# Nanobody substitutions against a peptidase S24/S26A/S26B/S26C domain-containing protein

Target, a peptidase S24/S26A/S26B/S26C domain-containing protein: MLSKTSTTCFGTSKAEAKSRGSARVERLSRIVVRIHGDSMWPTFRDGDQVEAVAGLLPELGDIVVAKHPWKSVHIVKRVKDIQPSGFFLEGDNPDPTGSEDSHNFGPIPASLIIAAIPN

Starting nanobody, numbered sequentially like the target: QVQLVESGGGLVQAGGSLRLSCAASGRSVYSINMAWFRQAPGKEREFVAAVLYDGSLKYADSVKGRFTISRDNAKNTVFLQMNSLKPEDTAVYYCAASRRMYGLTSPEDFDYWGQGTQVTVSS

Structure prediction before any mutation:
Amino acid sequence: MLSKTSTTCFGTSKAEAKSRGSARVERLSRIVVRIHGDSMWPTFRDGDQVEAVAGLLPELGDIVVAKHPWKSVHIVKRVKDIQPSGFFLEGDNPDPTGSEDSHNFGPIPASLIIAAIPN
Amino acid sequence: QVQLVESGGGLVQAGGSLRLSCAASGRSVYSINMAWFRQAPGKEREFVAAVLYDGSLKYADSVKGRFTISRDNAKNTVFLQMNSLKPEDTAVYYCAASRRMYGLTSPEDFDYWGQGTQVTVSS
């Protein structure tokens, strides 16, 4: 029975092409994401590189990499609410330059979530 | 974290029915994958049924047509309706949850587990 187990510490990322064994989270693909723009300021700044985990449904408060619902771009935002229709996303920056979030496009379905950044 | 509490187990004669409940807290059942597993004495824990975050359903071949999994978002609860029960269905039934988007038919794919509820089917 695995009821007492949660996410534990991990081995190398997929980007290094190494095999992994250990915690459940370590068996998920990891990607490196370069941050563009200021929408996640001060949490992330333009040009930051961060590691994210693919194939995991986000928790409330997680930061996610997602496909924009009708533009050919990726976005990085925080999950502020989880609704039956999807994940309500918002940037951390209270006054961003030219950024869209779920106030513009509504909650995002899980199918558009590419990866979550572990807290 | 997700906490899961099963109820509804008991003793039933072959051919009878039972409905199991799994009350979840800490996360909405529509935002996570929920499943039932069972373990008979001396056997490994085996997959029974799942309702995935997107509403899709999975069933083990041994229970198809007899068991129905469903969820009630308002009660934050998942149910397993078990009809046409057989002595072979005797087991401890566990509710489980997972944030993974794929796999989900092995106990190793699930991070959160209830304590289990006993189902005994007499011949």

All structures here are computed, and each reported effect reflects a prediction of interface quality rather than a measurement.

## 1. Y30T/D111W

In the starting binder, our baseline, Y30 of CDR1 lies against target I82, Q83 and P84 and hydrogen-bonds to the I82 backbone. D111 in CDR3 has no stable contact.

Predicted affinity falls. T30 only grazes I82, while W111 meets target R24, V25, L28 and L56 and bonds to R24 through its own backbone. The pose shifts, and binder R27 gains a salt bridge to target E59. These additions may not repay the lost tyrosine contacts, but the substitutions are not separated.

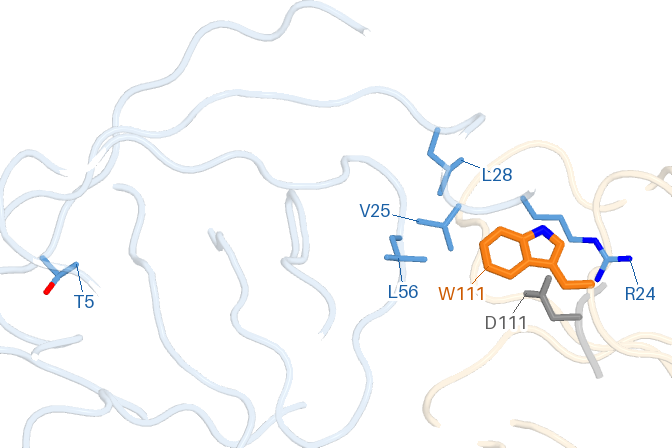
D111W near target R24, V25, L28 and L56, with the old side chain gray, the new one orange and target residues blue. These views use one predicted model apiece and draw its polar contacts as dashes; some don't hold up in repeat predictions, and the text doesn't count them.

## 2. R99F/M101F

Both CDR3 residues lie along a target loop. R99 contacts L56, L57 and E59, hydrogen-bonds to the L57 backbone and forms salt bridges with E59 and D62. M101 covers G55 through L57, pairing backbones with G55.

The predicted effect is strongly negative, and the binder cannot be placed reliably. Phenylalanine cannot form salt bridges, and rigid rings may disturb the backbone pairing, though either substitution could be responsible.

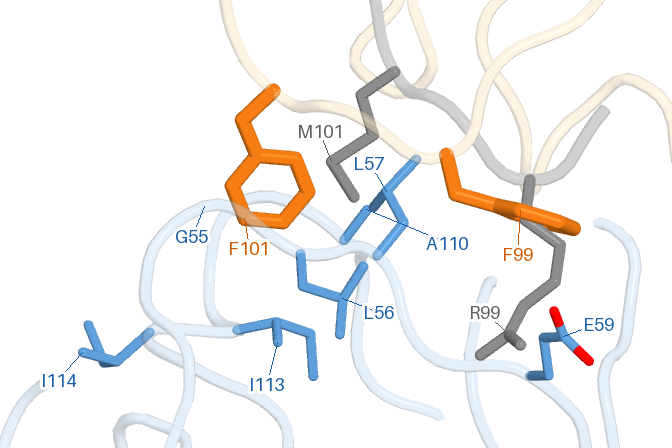
R99F/M101F beside target G55, L56, L57 and E59.

## 3. Y30L/Y112R

This variant replaces the binder tyrosine spanning target I82 through P84, along with Y112 in CDR3, which only brushes target E59.

Predicted affinity drops. L30 retains only P84, and R112 finds no lasting partner. Lost coverage at position 30 is a plausible cause, although the pair alone cannot establish it.

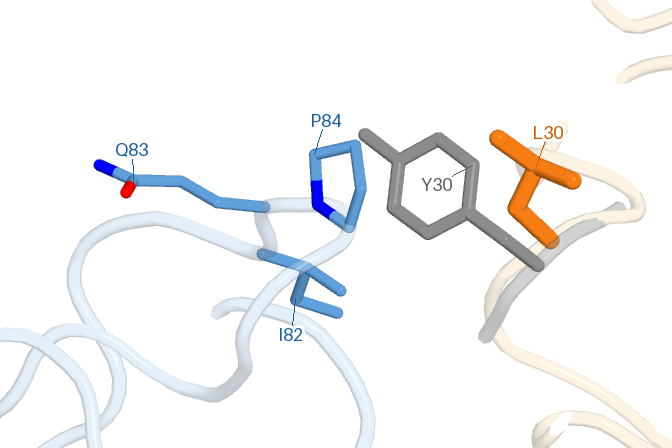
Y30L with target I82, Q83 and P84.

## 4. Y30N

Here binder Y30 alone changes, exchanging the ring that rests on target I82, Q83 and P84 for a small amide.

The predicted effect is negative. N30 keeps just a faint contact with P84 and lacks the bond to the I82 backbone. Asparagine can hydrogen-bond, but it probably has too little reach and surface for this patch.

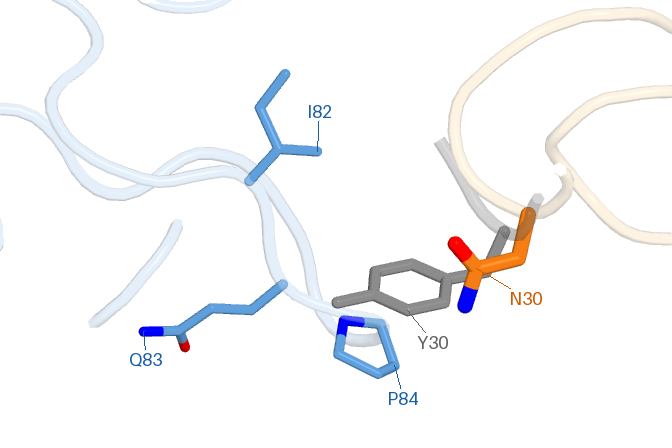
Y30N alongside target I82, Q83 and P84.

## 5. Y53I/M101V

Binder Y53 in CDR2 sits against target L57 and the helix residue A110, while M101 follows the G55 to L57 loop. Both become branched aliphatic residues.

Predicted affinity falls sharply, leaving no dependable pose to inspect. Both replacements are hydrophobic, so length and shape probably matter at one or both positions.

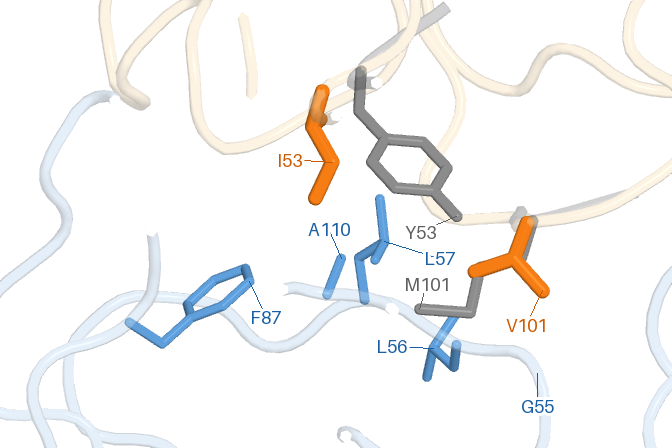
Y53I/M101V near target G55, L56, L57 and A110.

## 6. S28P/S31W

Two CDR1 serines change. Binder S28 has no consistent contact, and S31 only skims target L57 and I82.

Predicted affinity rises, and this variant becomes the baseline. P28 rests on I82. W31 contacts target I82, S85, G86, F87, P109 and A110 and hydrogen-bonds to the backbones of Q83 and P84. The pose shifts, and binder R27 loses its bond to the target P58 backbone.

Tryptophan seems to fill a largely nonpolar site that serine leaves empty, and proline may stiffen CDR1. The credit belongs to the pair.

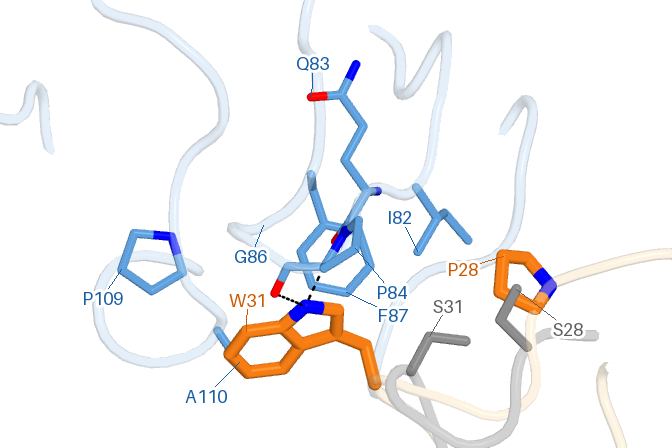
S28P/S31W among target I82, Q83, P84, F87, P109 and A110.

## 7. R27Y

In the new baseline, binder R27 in CDR1 forms a salt bridge with target E59.

With tyrosine here, the predicted effect is negative. Y27 contacts target P58, E59 and I82 and bonds to the P58 backbone, while binder R99 and Y102 gain contacts with L57 and G55, respectively. However, the salt bridge is gone, Y30 loses its hold on I82, and W31 loses its bond to P84. The ring apparently makes its contacts at its neighbours' expense.

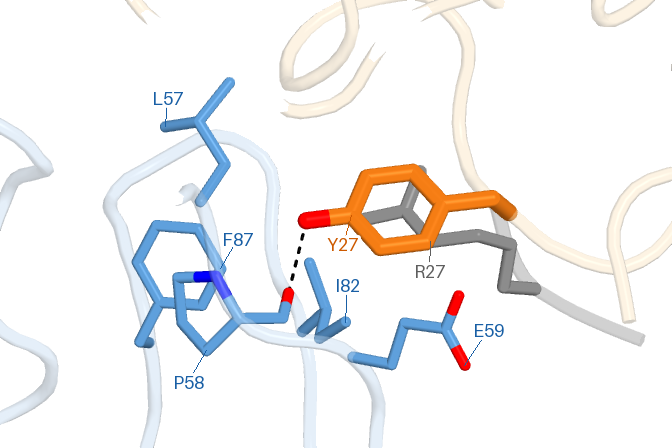
R27Y next to target P58, E59 and I82.

## 8. N33Y

Binder N33 in CDR1 makes only glancing contact with target L57.

Predicted affinity declines. Y33 engages L57 no more closely, and binder R27 gains contact with target E59. The contacts do not explain the decline.

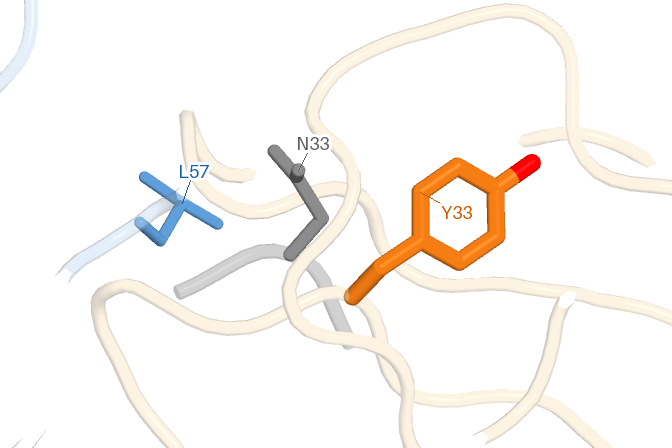
N33Y near target L57.

## 9. R100N

Binder R100, between R99 and M101 in CDR3, just brushes target G55.

The predicted effect is positive, and R100N joins the baseline. N100 sits against target L28, and binder Y102 gains contact with G55. A shorter, neutral side chain may let CDR3 settle closer to the target.

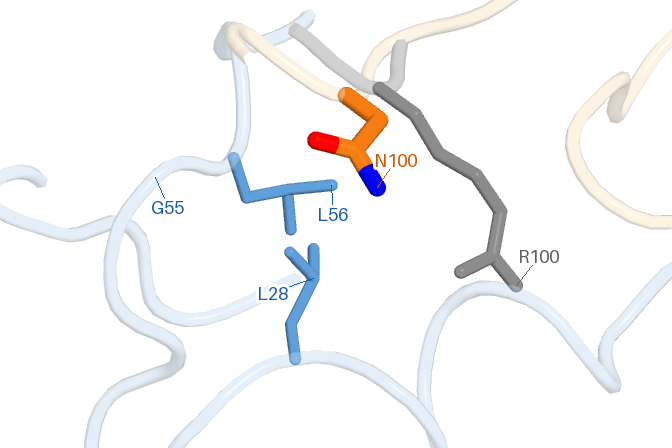
R100N with target L28, G55 and L56.

## 10. Y30L

Leucine is now tried alone, on a baseline where binder Y30 still covers target I82 through P84 and bonds to the I82 backbone.

Again, predicted affinity falls. L30 keeps contact with I82, Q83 and P84 but lacks the hydrogen bond. Together with the threonine and asparagine variants, this suggests that tyrosine's broad ring, its hydrogen bonding or both suit the site.

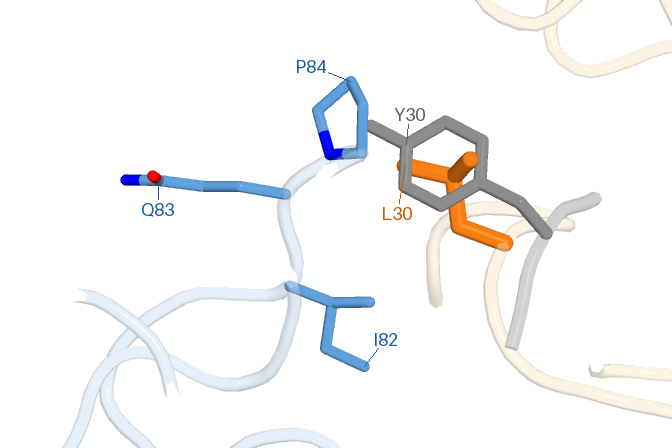
Y30L against target I82, Q83 and P84.

## 11. Y112R

Binder Y112 now hydrogen-bonds to target E59, and arginine is tested without a second substitution.

Predicted affinity is essentially unchanged, so the baseline stays. R112 makes no persistent contact, despite a charge that could complement E59. The tyrosine's bond seems dispensable, which also points toward Y30L as the liability in variant 3, although that baseline differed.

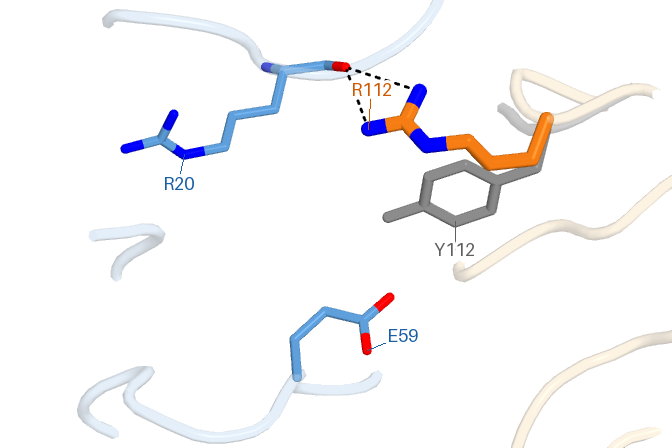
Y112R with target R20 and E59.

## 12. Y112H

The same binder tyrosine, bonded to target E59, becomes a smaller polar ring.

The predicted effect is neutral, and Y112 is retained. H112 only grazes E59. Two different replacements give up the bond at no clear cost, suggesting a tolerant position.

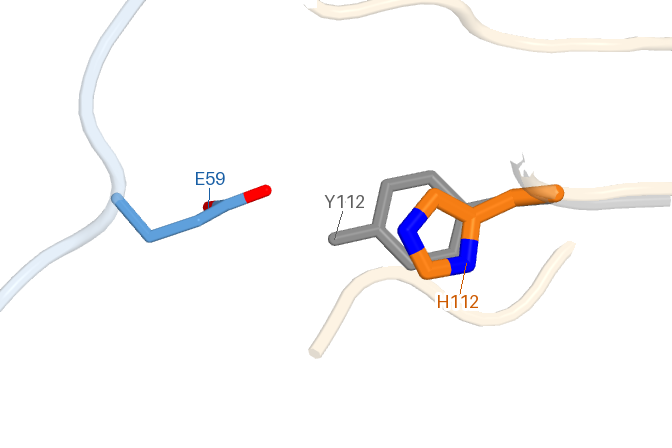
Y112H beside target E59.

## 13. P28I/E108F

Binder P28 rests on target I82, while E108 in CDR3 lies in marginal contact with target R24 and R27.

Predicted affinity falls steeply. I28 still meets I82, and the F108 backbone bonds to R24, but binder Y30 loses its bond to I82. Removing proline may loosen CDR1, and removing glutamate may forfeit attraction to the target arginines. This variant cannot distinguish the two.

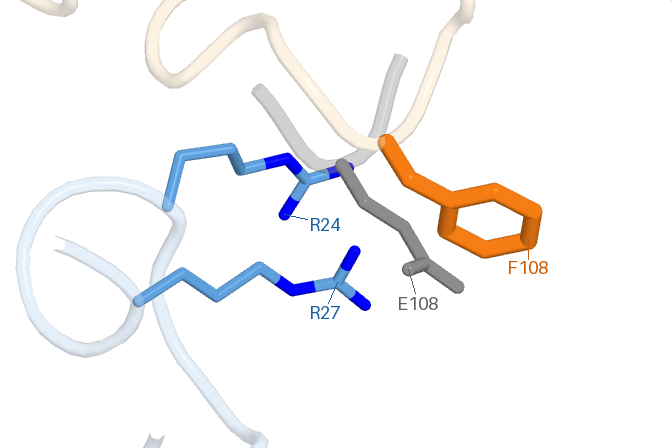
E108F near target R24 and R27.

## 14. R27K/Y102R

Binder R27 forms its salt bridge with target E59, and Y102 in CDR3 lies against target L28 and G55.

The predicted effect is strongly negative. K27 touches E59 without a salt bridge, and R102 has no steady partner. Lysine preserves charge but lacks arginine's forked hydrogen-bonding group, while arginine may suit the nonpolar L28 surface poorly. Either loss could dominate.

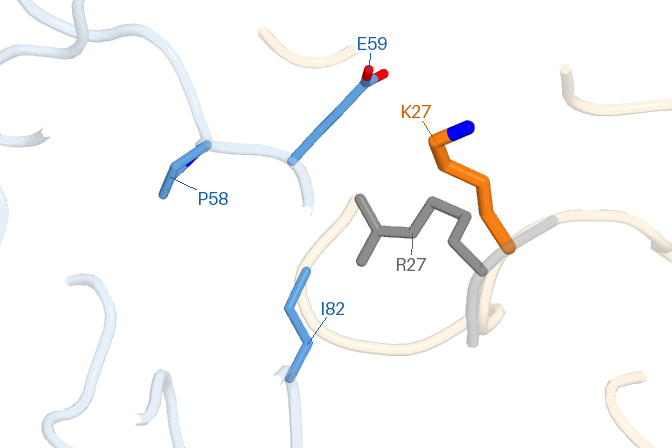
R27K with target P58, E59 and I82.

## 15. L104S

Binder L104 in CDR3 has no sustained contact with the target.

Predicted affinity rises, and L104S is carried forward. S104 makes no stable contact either, though binder R27 gains contact with target E59. An indirect effect on CDR3 conformation is possible, but the contacts offer no clear explanation.

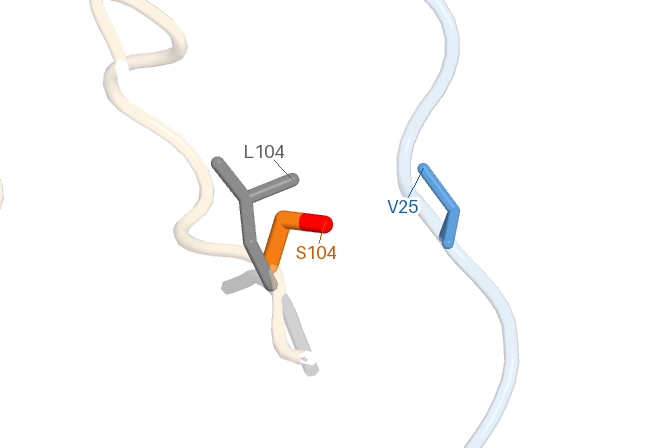
L104S near target V25, with the old binder superimposed on the new pose.

## What the predictions favor

The best design combines S28P/S31W/R100N/L104S. Its interface is modelled confidently, and its predicted affinity is far above that of the start.

Final nanobody: QVQLVESGGGLVQAGGSLRLSCAASGRPVYWINMAWFRQAPGKEREFVAAVLYDGSLKYADSVKGRFTISRDNAKNTVFLQMNSLKPEDTAVYYCAASRNMYGSTSPEDFDYWGQGTQVTVSS

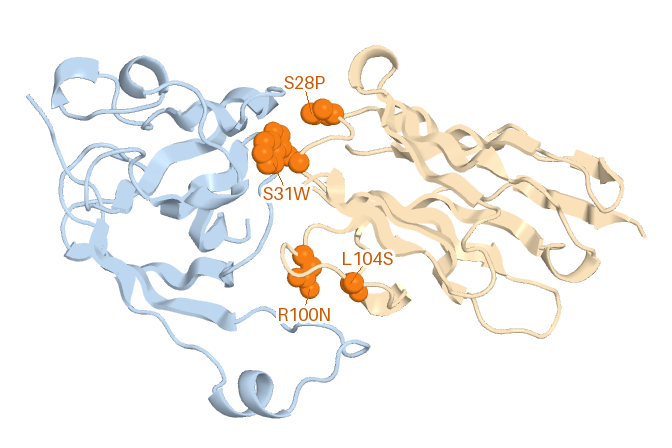
The final complex, with the target pale blue, the binder pale orange and the substituted side chains as orange spheres.

Along the target's G55 to E59 loop, the predictions favor backbone pairing supported by charge and nonpolar contact. Binder R99 pairs with L57 and forms salt bridges to E59 and D62, and binder R27 also engages E59. M101 pairs with G55 and contacts L57 and I113, while Y53 covers L57 and A110. Positions 53, 99 and 101 were changed only in pairs, so their individual importance remains uncertain.

On the patch formed by target I82 through F87, P109 and A110, the predictions favor rings: binder P28, Y30 and W31, with the tryptophan also bonding to the target backbone. Y30 no longer shows its I82 hydrogen bond in the final model, so its surface coverage may be the more durable contribution.

Near target L28, the favored residues are an aromatic Y102 and a small, neutral N100, which in the final model also bonds to the target E26 backbone. Serine is preferred to leucine at binder position 104, and position 112 tolerates arginine or histidine.

The predictions argue against shrinking binder Y30, placing tyrosine at 27 or 33, and making the paired substitutions R99F/M101F, Y53I/M101V, P28I/E108F or R27K/Y102R. New contacts appear to be of little use when they come at the cost of those already holding the target loop and the I82 patch.